# Fitting an Antibody to a CopC Domain

The site on this CopC domain-containing protein, from Candidatus Rokubacteria bacterium, posed a problem of mixed chemistry. Its strands and loops placed hydrophobic side chains among charged ones, so an antibody Fv had to cover nonpolar surface without leaving polar groups buried and unpaired.

Target: MTALVLLPVEVGAHAFVRRTEPRMSANLAESPSQVRIWFDGPVERMYLDVRVESEDKRRVDKTDARLNPDDDTLVEVGLPRLPPGRYRVFWSVVARDGHKREGSFSFLVK

Starting Fv: VH: EVQLQQSGAELVRAGSSVKMSCKASGYTSTFSSINWVKQRPGQGLEWIGYIFPKHDLIKYNEKFKGKTTLTVDKSSSTAYMQLRSLTSEDSAVYFCARTELLSNYVVMEYWGQGTTLTVSS VL: DIQMTQTTSSLSASLGDRVTISCRASQDVNDYLNWYQQKPDGTVKLLIYYAKKLHSGVPSRFSGSGSGTDYSLTISNLEQEDIATYFCQQQRGSPLTFGGGTKLEIK

The predicted pose of the binder on its target:
């Protein structure tokens, strides 16, 4: 009988990403059609950004980052068909408590 | 009471640059960004972009990205917009508008009086 | 970009009338839709945010309605001070965009 205690986040105190698609460091057989990032709380629609870069630092996303209309914890950005390679997602949000959060993660398209 | 005081009307030559200001007074909110909006005579409103001083965030409407530079002097609570390579298409009234958090929505609540820019040939 | 359309550019009504100003978005804006009033002197004020929420200090004769792509601003019991141009503005996505405005005149 353990009182449920939420484990502390890693050092850095950035926004708590709850889930991503693609998963962080995923090796994908197919090019994903979008990036989705679920946060542990709601984020501000006006102050978000998500960009995806190829290994050569070229931006490859559709520049359409948005908050999901039915889930204010879910941020999405569209992707074209990506050639095989490694990609890095950079994200920035302002949480409803007023704090700015940012981070990055990668995925591989085989 | 939050007030936004914009700098006075400008008459400038085509090809030059202009820098206008928007000074905020009143209390400061963690959700306060200064937005800029263009209104040409007989036309609607166009959003230019915002500057969010607390987080050092700037976002431009892509249409204006090569035309405008947004800055802020945090010590005087004054935002600035510089327009360069002026043409007659830049003749307009320019508003600044400050966002606030209203019932969990960030919205442009307070508007300045507008700065009229006239670009002569 | 999400285009906002106010097909009625000018509208005339009598004092005491009920008027409705329409706004259509090119795609669903999910109630992230605001209404602004611009007085003849150029002064701009927020009236309605999030489609239906009345901003503090705005008279209750103003109301917002609609959903999805179709929104409306209604002014009941029209008063002289309501002479203005009314703009809708979407905030679902960037860039923020405005309708072309509806100028309200008293006959």
């Amino acid at each position: 009988m353990t009182a449920l205690v939420l484990l502390p986040v890693e050092v850095g105190a950035h926004a708590f990403v709850r889930r991503t698609e693609p998963r962080m460091s995923a090796n994908l057989a197919e090019s994903p059609s979008q990036v989705r990032i679920w946060f542990d709380g709601p984020v501000e629609r006006m102050y978000l950004d998500v960009r995806v870069e190829s290994e050569d630092k070229r931006r490859v996303d559709k520049t359409d980052a948005r908050l999901n209309p039915d889930d204010d914890t879910l941020v999405e950005v569209g992707l074209p068909r990506l050639p095989p390679g490694r990609y890095r997602v950079f994200w920035s949000v302002v949480a409803r408590d007023g704090h700015k959060r940012e981070g990055s993660f990668s995925f591989l398209v085989k | 009471e939050v007030q936004l005081q914009q700098s006075g009307a400008e008459l400038v030559r085509a090809g030059s640059s202009v820098k206008m200001s928007c000074k905020a007074s009143g209390y400061t909110s963690t959700f306060s960004s200064i937005n800029w909006v263009k209104q040409r005579p007989g036309q609607g409103l166009e959003w230019i972009g915002y500057i969010f001083p607390k987080h050092d965030l700037i976002k431009y409407n892509e249409k204006f990205k090569g035309k405008t530079t947004l800055t802020v002097d945090k010590s005087s609570s004054t935002a600035y917009m510089q327009l360069r390579s002026l043409t007659s298409e830049d003749s307009a009234v320019y508003f600044c508008a400050r966002t606030e958090l209203l019932s969990n929505y960030v919205v442009m609540e307070y508007w300045g009086q507008g700065t009229t820019l006239t670009v002569s040939s | 970009d999400i285009q906002m359309t106010q097909t009625t550019s000018s509208l005339s009504a009598s004092l005491g009338d009920r008027v409705t100003i329409s706004c259509r978005a090119s795609q669903d804006v999910n109630d992230y839709l605001n209404w602004y009033q611009q007085k003849p002197d150029g002064t701009v004020k927020l009236l309605i945010y999030y489609a239906k929420k009345l901003h503090s200090g705005v008279p209750s004769r103003f109301s917002g309605s609609g959903s999805g792509t179709d929104y409306s601003l209604t002014i009941s019991n029209l008063e002289q001070e309501d002479i203005a141009t009314y703009f809708c503005q979407q905030q679902r996505g960037s860039p923020l965009t405005f309708g072309g405005g509806t100028k309200l005149e008293i006959k």

All structures and effects on binding were computed predictions, and none was measured. Residues are numbered sequentially along each chain. Each candidate was made from the current lead, the best design up to that point.

## The heavy-chain contacts around target Met46 and Tyr47

The first candidate carried heavy-chain Tyr50→Leu. This CDR-H2 tyrosine had rested against target Met46 and Tyr47 and hydrogen-bonded to the Met46 backbone. The change appeared to leave predicted affinity lower, and it was dropped. No reliable binding geometry emerged, perhaps because leucine offered neither the flat ring nor the hydroxyl.

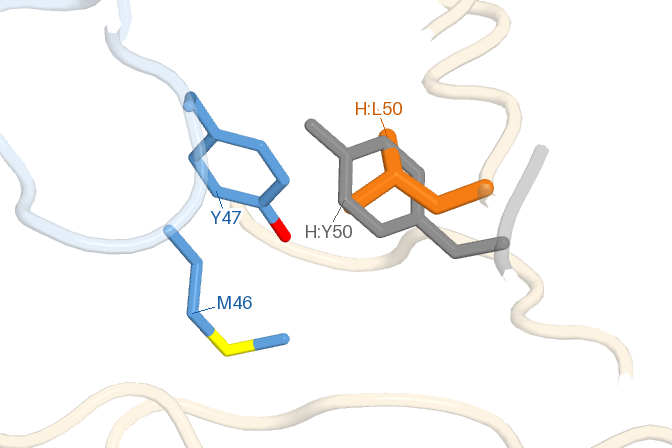
Heavy-chain Tyr50→Leu, with the old side chain in gray, the new one in orange, and target Met46 and Tyr47 in blue. Dashes in these pictures mark polar contacts in a single prediction; the description keeps to bonds found in a majority of the models.

Next came heavy-chain His55→Leu + Thr99→Met. The histidine, in CDR-H2, had hydrogen-bonded to the backbone of target Gly98 and touched Lys100. The threonine, in CDR-H3, had touched target Met46 and hydrogen-bonded to Tyr47. The prediction flagged a possible affinity gain, and this became the current lead.

The leucine lay against target Val94 and Lys100, with a backbone hydrogen bond to the latter, while the methionine met Met46. Heavy-chain Glu62 also gained a salt bridge to target Arg59. Better nonpolar packing may have outweighed the lost hydrogen bonds, though neither change was tested alone.

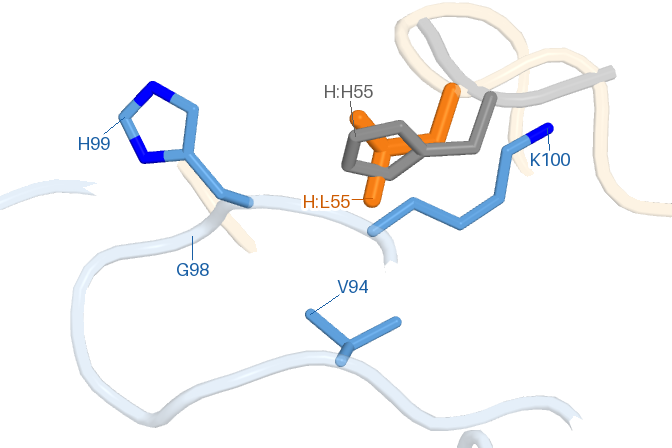
Heavy-chain His55→Leu beside target Val94, Gly98, His99 and Lys100.

Heavy-chain Phe31→Val + Met99→Asp replaced that methionine along with a CDR-H1 residue that had contacted target Glu44, Tyr47, Arg96 and Gly98. In predicted binding the pair lost by a wide margin and was discarded. The complex could not be modelled with confidence. Removing a broad ring and placing a charge near target Met46 could each have been costly.

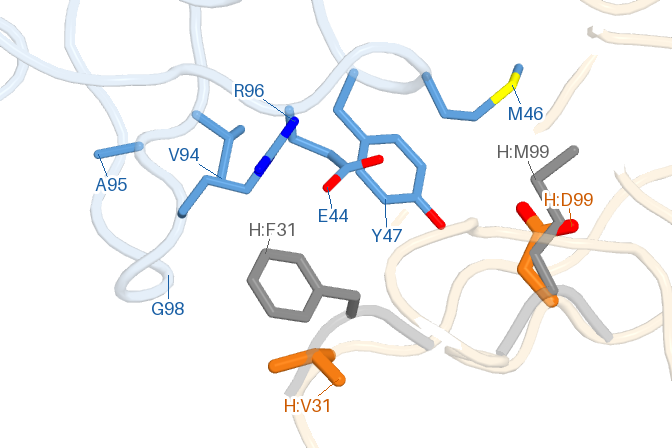
Heavy-chain Phe31→Val + Met99→Asp laid onto the earlier pose, near target Glu44, Met46, Tyr47, Arg96 and Gly98.

## The light chain against the target's loops

Light-chain Tyr32→Met + Leu96→Phe altered a CDR-L1 tyrosine that had packed against and hydrogen-bonded to target Arg45, and a CDR-L3 leucine that had touched target Met46. It yielded a binder expected to grip far less firmly than the current lead, and was set aside. Its placement was uncertain. Methionine could not reproduce the tyrosine's ring or hydroxyl, and phenylalanine may have crowded its neighbours.

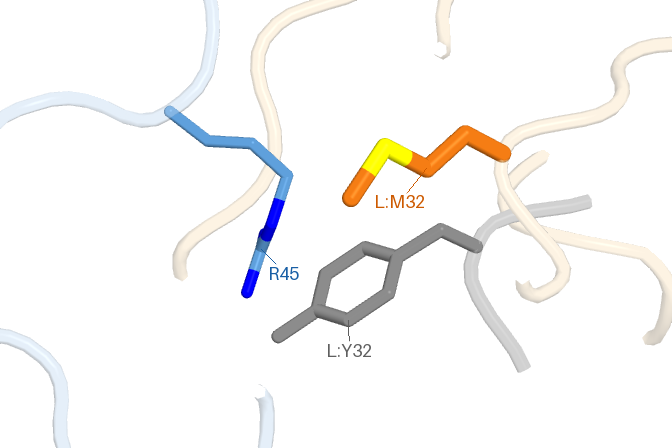
Light-chain Tyr32→Met beside target Arg45.

Light-chain Leu96→Gln changed only the leucine beside target Met46. When it was applied, predicted binding went up, and the change was kept. Glutamine still touched Met46. Heavy-chain Met99 now reached target Tyr47, and target Arg45 exchanged its hydrogen bond with light-chain Tyr32 for one with the backbone of light-chain Gln91. An amide may have suited this partly polar setting while preserving the packing.

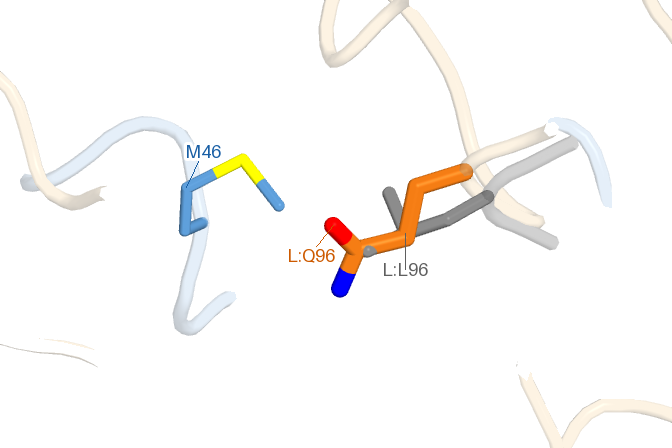
Light-chain Leu96→Gln beside target Met46.

In light-chain Asn30→Gly + Arg92→Lys, both original residues had touched target Pro69. The arginine had also hydrogen-bonded to the backbone of target Leu67 and lain against the like-charged Arg66. The pair impaired modelled binding and was not retained. Glycine made no lasting contact, and lysine only grazed target Arg45 and Pro69, suggesting that packing had been sacrificed while the positive charge remained.

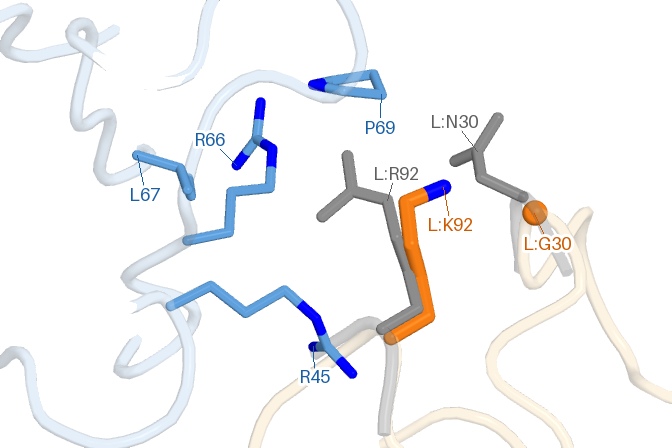
Light-chain Asn30→Gly + Arg92→Lys near target Arg45, Arg66, Leu67 and Pro69.

## The centre and its two flanks

Heavy-chain Tyr50→Val + Met99→Phe replaced two neighbours of target Tyr47, the methionine having also touched Met46. Predicted affinity seemed to fall steeply, and the current lead stood. No dependable complex was obtained. As with the earlier leucine, losing the tyrosine may have hurt, although the rigid phenylalanine could also have contributed.

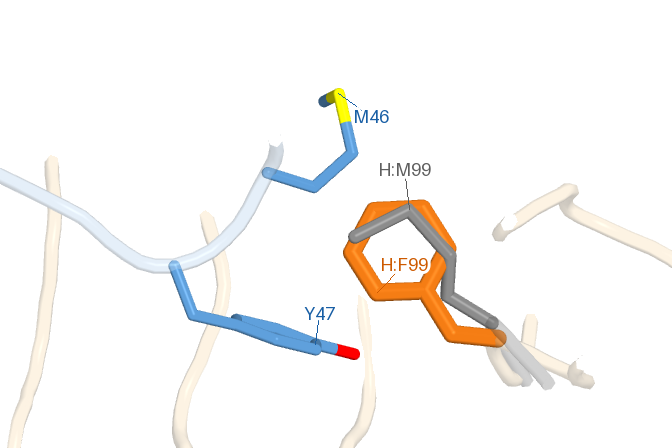
Heavy-chain Met99→Phe laid onto the earlier pose beside target Met46 and Tyr47.

Heavy-chain Leu57→Phe enlarged a CDR-H2 residue that had leaned on target Lys100. The calculation signalled a possible large loss of affinity, and the candidate was rejected. Without a trustworthy pose, there were no contacts to explain why.

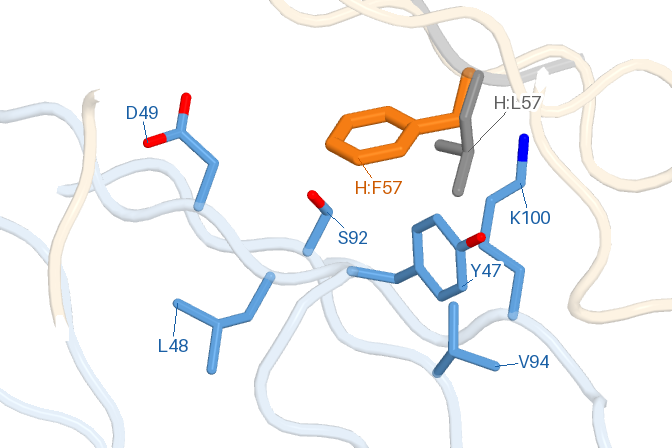
Heavy-chain Leu57→Phe laid onto the earlier pose near target Tyr47, Leu48, Ser92, Val94 and Lys100.

Light-chain Arg92→Leu removed the charged side chain that had contacted target Arg66, Leu67 and Pro69. It could be called a winner for predicted binding and was carried forward. Leucine kept the Pro69 contact, and the hydrogen bond to target Arg45 returned from light-chain Gln91 to Tyr32. Unlike lysine, leucine probably relieved repulsion from the target's arginines while still covering the proline.

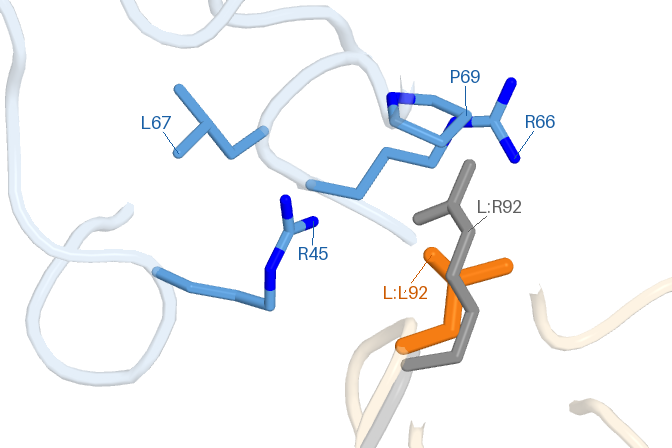
Light-chain Arg92→Leu among target Arg45, Arg66, Leu67 and Pro69.

Heavy-chain Leu57→Phe was then tried on this new lead, in which the leucine still touched target Lys100. The resulting binder was predicted to hold about as firmly, so leucine stayed. The ring reached target Tyr47, Leu48, Ser92 and Val94, and heavy-chain Asp56 gained a backbone hydrogen bond to target Lys100. These contacts explained neither the lack of gain nor the contrast with the earlier attempt.

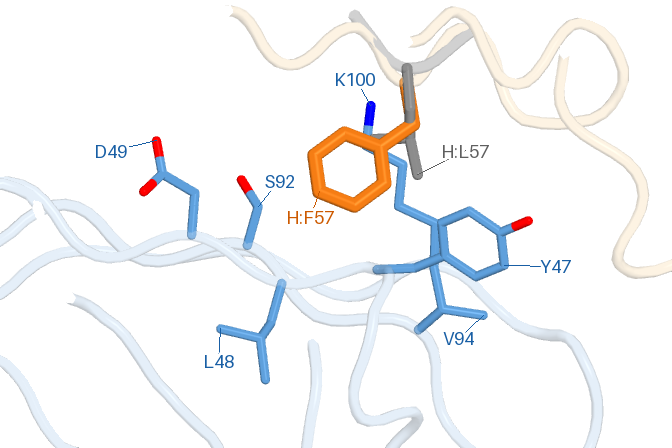
Heavy-chain Leu57→Phe beside target Tyr47, Leu48, Ser92, Val94 and Lys100.

## CDR-L3 and the neighbouring loops

Heavy-chain Phe52→Leu + light-chain Gly93→Ser changed a ring resting on target Tyr47 and a glycine that had only brushed target Arg66. With both applied, computed binding rose, and the candidate became the current lead.

Leucine maintained the Tyr47 contact, while serine hydrogen-bonded to the backbone of target Asp64. Light-chain Ser94 paired backbone to backbone with target Ala65, and heavy-chain Lys59 formed a salt bridge with target Asp49, although heavy-chain Met99 left target Met46. The new polar links plausibly helped, but the credit could not be divided between the changes.

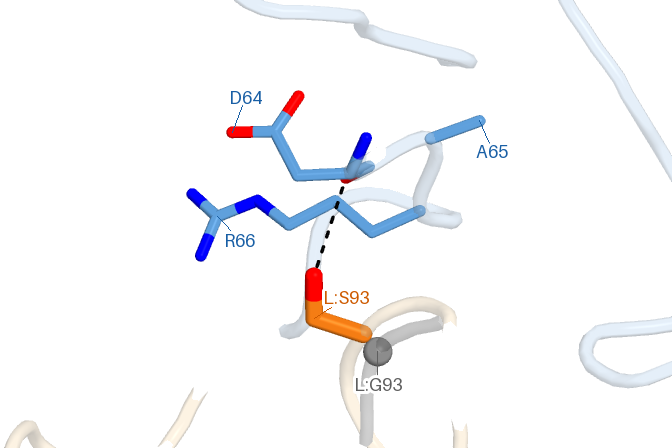
Light-chain Gly93→Ser beside target Asp64, Ala65 and Arg66.

Heavy-chain Leu52→Val + light-chain Gln96→Ile put β-branched residues in place of those touching target Tyr47 and Met46, respectively. The pair weakened predicted binding and was dropped. Both contacts survived, but heavy-chain Met99 shifted from target Tyr47 to Met46. Looser packing around the tyrosine or loss of the amide may have been responsible.

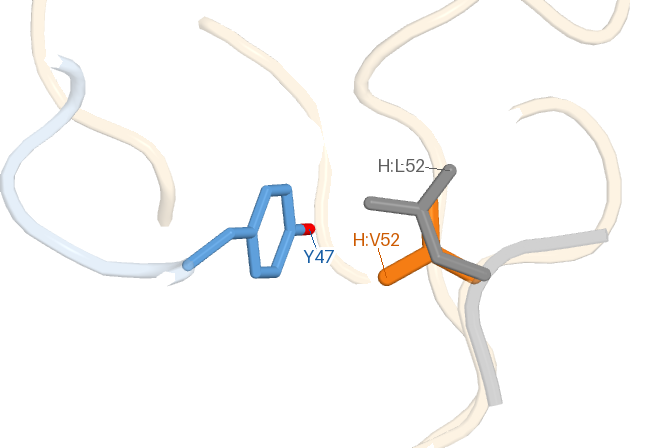
Heavy-chain Leu52→Val beside target Tyr47.

Light-chain Gln96→Met tested the neighbour of target Met46 alone. It seemed to leave modelled affinity lower, so glutamine remained. Methionine preserved the contact, yet heavy-chain Met99 again moved from target Tyr47 to Met46. Together with the leucine comparison, this suggested that the light-chain position benefited from a polar tip.

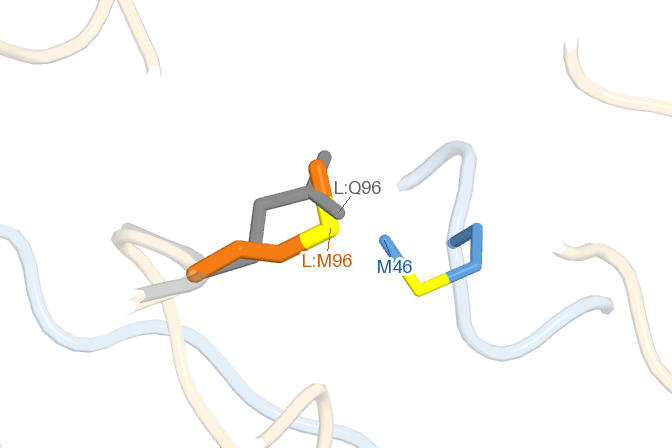
Light-chain Gln96→Met beside target Met46.

Light-chain Tyr32→Ala + Pro95→Ile replaced the hydrogen-bonding partner of target Arg45 and a proline that scarcely reached target Thr63. The prediction pointed to a possible affinity loss, and neither change was kept. Alanine had no stable contact, isoleucine remained peripheral, and light-chain Ser93 lost its bond to target Asp64. The missing tyrosine was again a plausible cause, though removing proline may also have loosened CDR-L3.

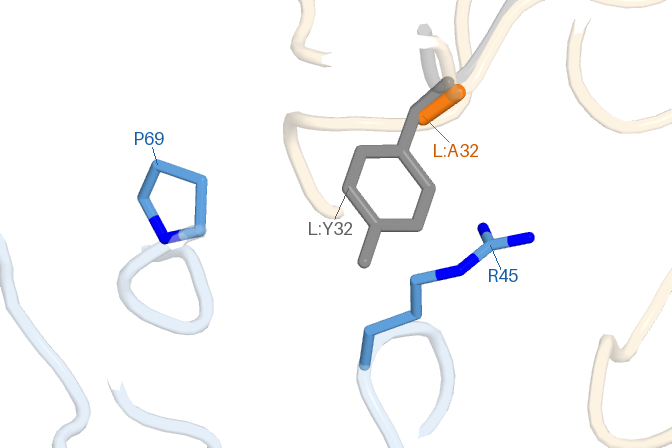
Light-chain Tyr32→Ala near target Arg45 and Pro69.

## CDR-H3 and the target's strands

Heavy-chain Met99→Val + Val106→Ser shrank two CDR-H3 residues that had touched target Tyr47, the latter also touching Met46. The pair counted as a loser for predicted binding and was discarded. Both new residues contacted only target Met46, which lost its contacts with light-chain Gln91 and Gln96. The smaller side chains probably covered the hydrophobic centre less completely.

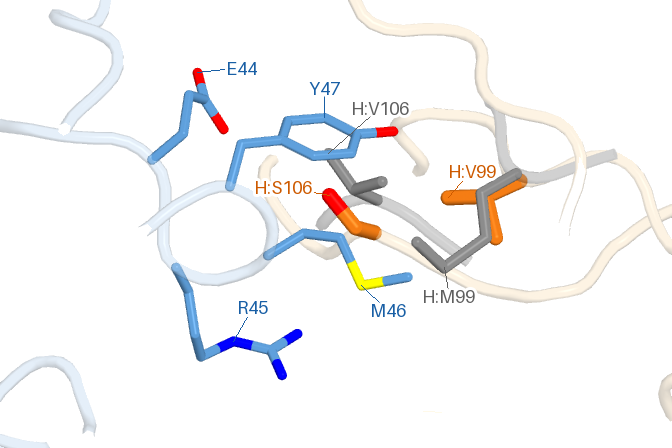
Heavy-chain Met99→Val + Val106→Ser near target Glu44, Arg45, Met46 and Tyr47.

Heavy-chain Leu57→Phe + light-chain Asn30→Tyr replaced a leucine that now only skimmed target Val94 and Lys100, and an asparagine resting on target Pro69. This yielded a binder predicted to grip more firmly, and both changes were kept.

Phenylalanine spread across target Tyr47, Leu48, Ser92, Val93, Val94 and Lys100, tyrosine lay against Pro69, and heavy-chain Asp56 again gained its backbone bond to target Lys100. Aromatic rings often pack well on proline, so the gain could have come from the tyrosine, from a setting that now accommodated phenylalanine, or from both.

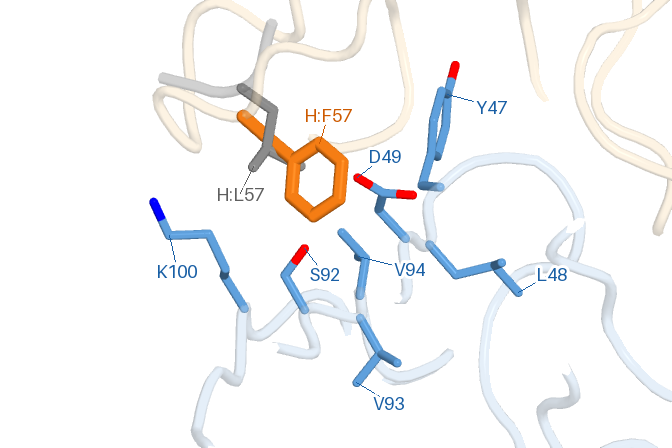
Heavy-chain Leu57→Phe beside target Tyr47, Leu48, Ser92, Val93, Val94 and Lys100.

## The whole interface

That candidate was the best overall, with a confidently modelled interface and far better predicted binding than the start. It carried heavy-chain Phe52→Leu + His55→Leu + Leu57→Phe + Thr99→Met and light-chain Asn30→Tyr + Arg92→Leu + Gly93→Ser + Leu96→Gln.

Final Fv: VH: EVQLQQSGAELVRAGSSVKMSCKASGYTSTFSSINWVKQRPGQGLEWIGYILPKLDFIKYNEKFKGKTTLTVDKSSSTAYMQLRSLTSEDSAVYFCARMELLSNYVVMEYWGQGTTLTVSS VL: DIQMTQTTSSLSASLGDRVTISCRASQDVYDYLNWYQQKPDGTVKLLIYYAKKLHSGVPSRFSGSGSGTDYSLTISNLEQEDIATYFCQQQLSSPQTFGGGTKLEIK

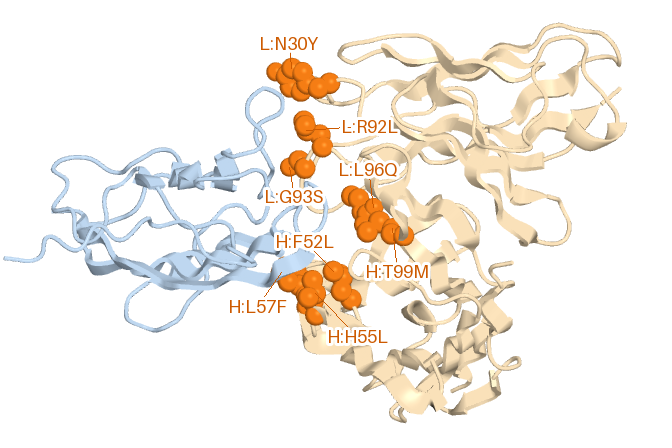
The final complex, with the target in pale blue, the binder in pale orange and the side chains that differ from the start as orange spheres.

The predictions favored enclosing target Met46 and Tyr47 with aromatic heavy-chain Phe31 and Tyr50, nonpolar heavy-chain Leu52, Met99 and Val106, and polar light-chain Gln96. Along the target's strands they favored hydrophobic heavy-chain Leu55 and, only in the final combination, Phe57. On the light chain they favored Tyr32 against target Arg45, uncharged Tyr30 and Leu92 against target Pro69, and a small hydrogen-bonding Ser93 beside the backbone of target Asp64.

They disfavored removing the rings at heavy-chain 31 and 50 or light-chain 32, placing short or charged residues at the CDR-H3 contacts, making light-chain 96 nonpolar, and keeping a positive charge at light-chain 92. Many of these preferences rested on paired changes, so the firmest were those tested singly: tyrosine at heavy-chain 50, leucine at light-chain 92 and glutamine at light-chain 96.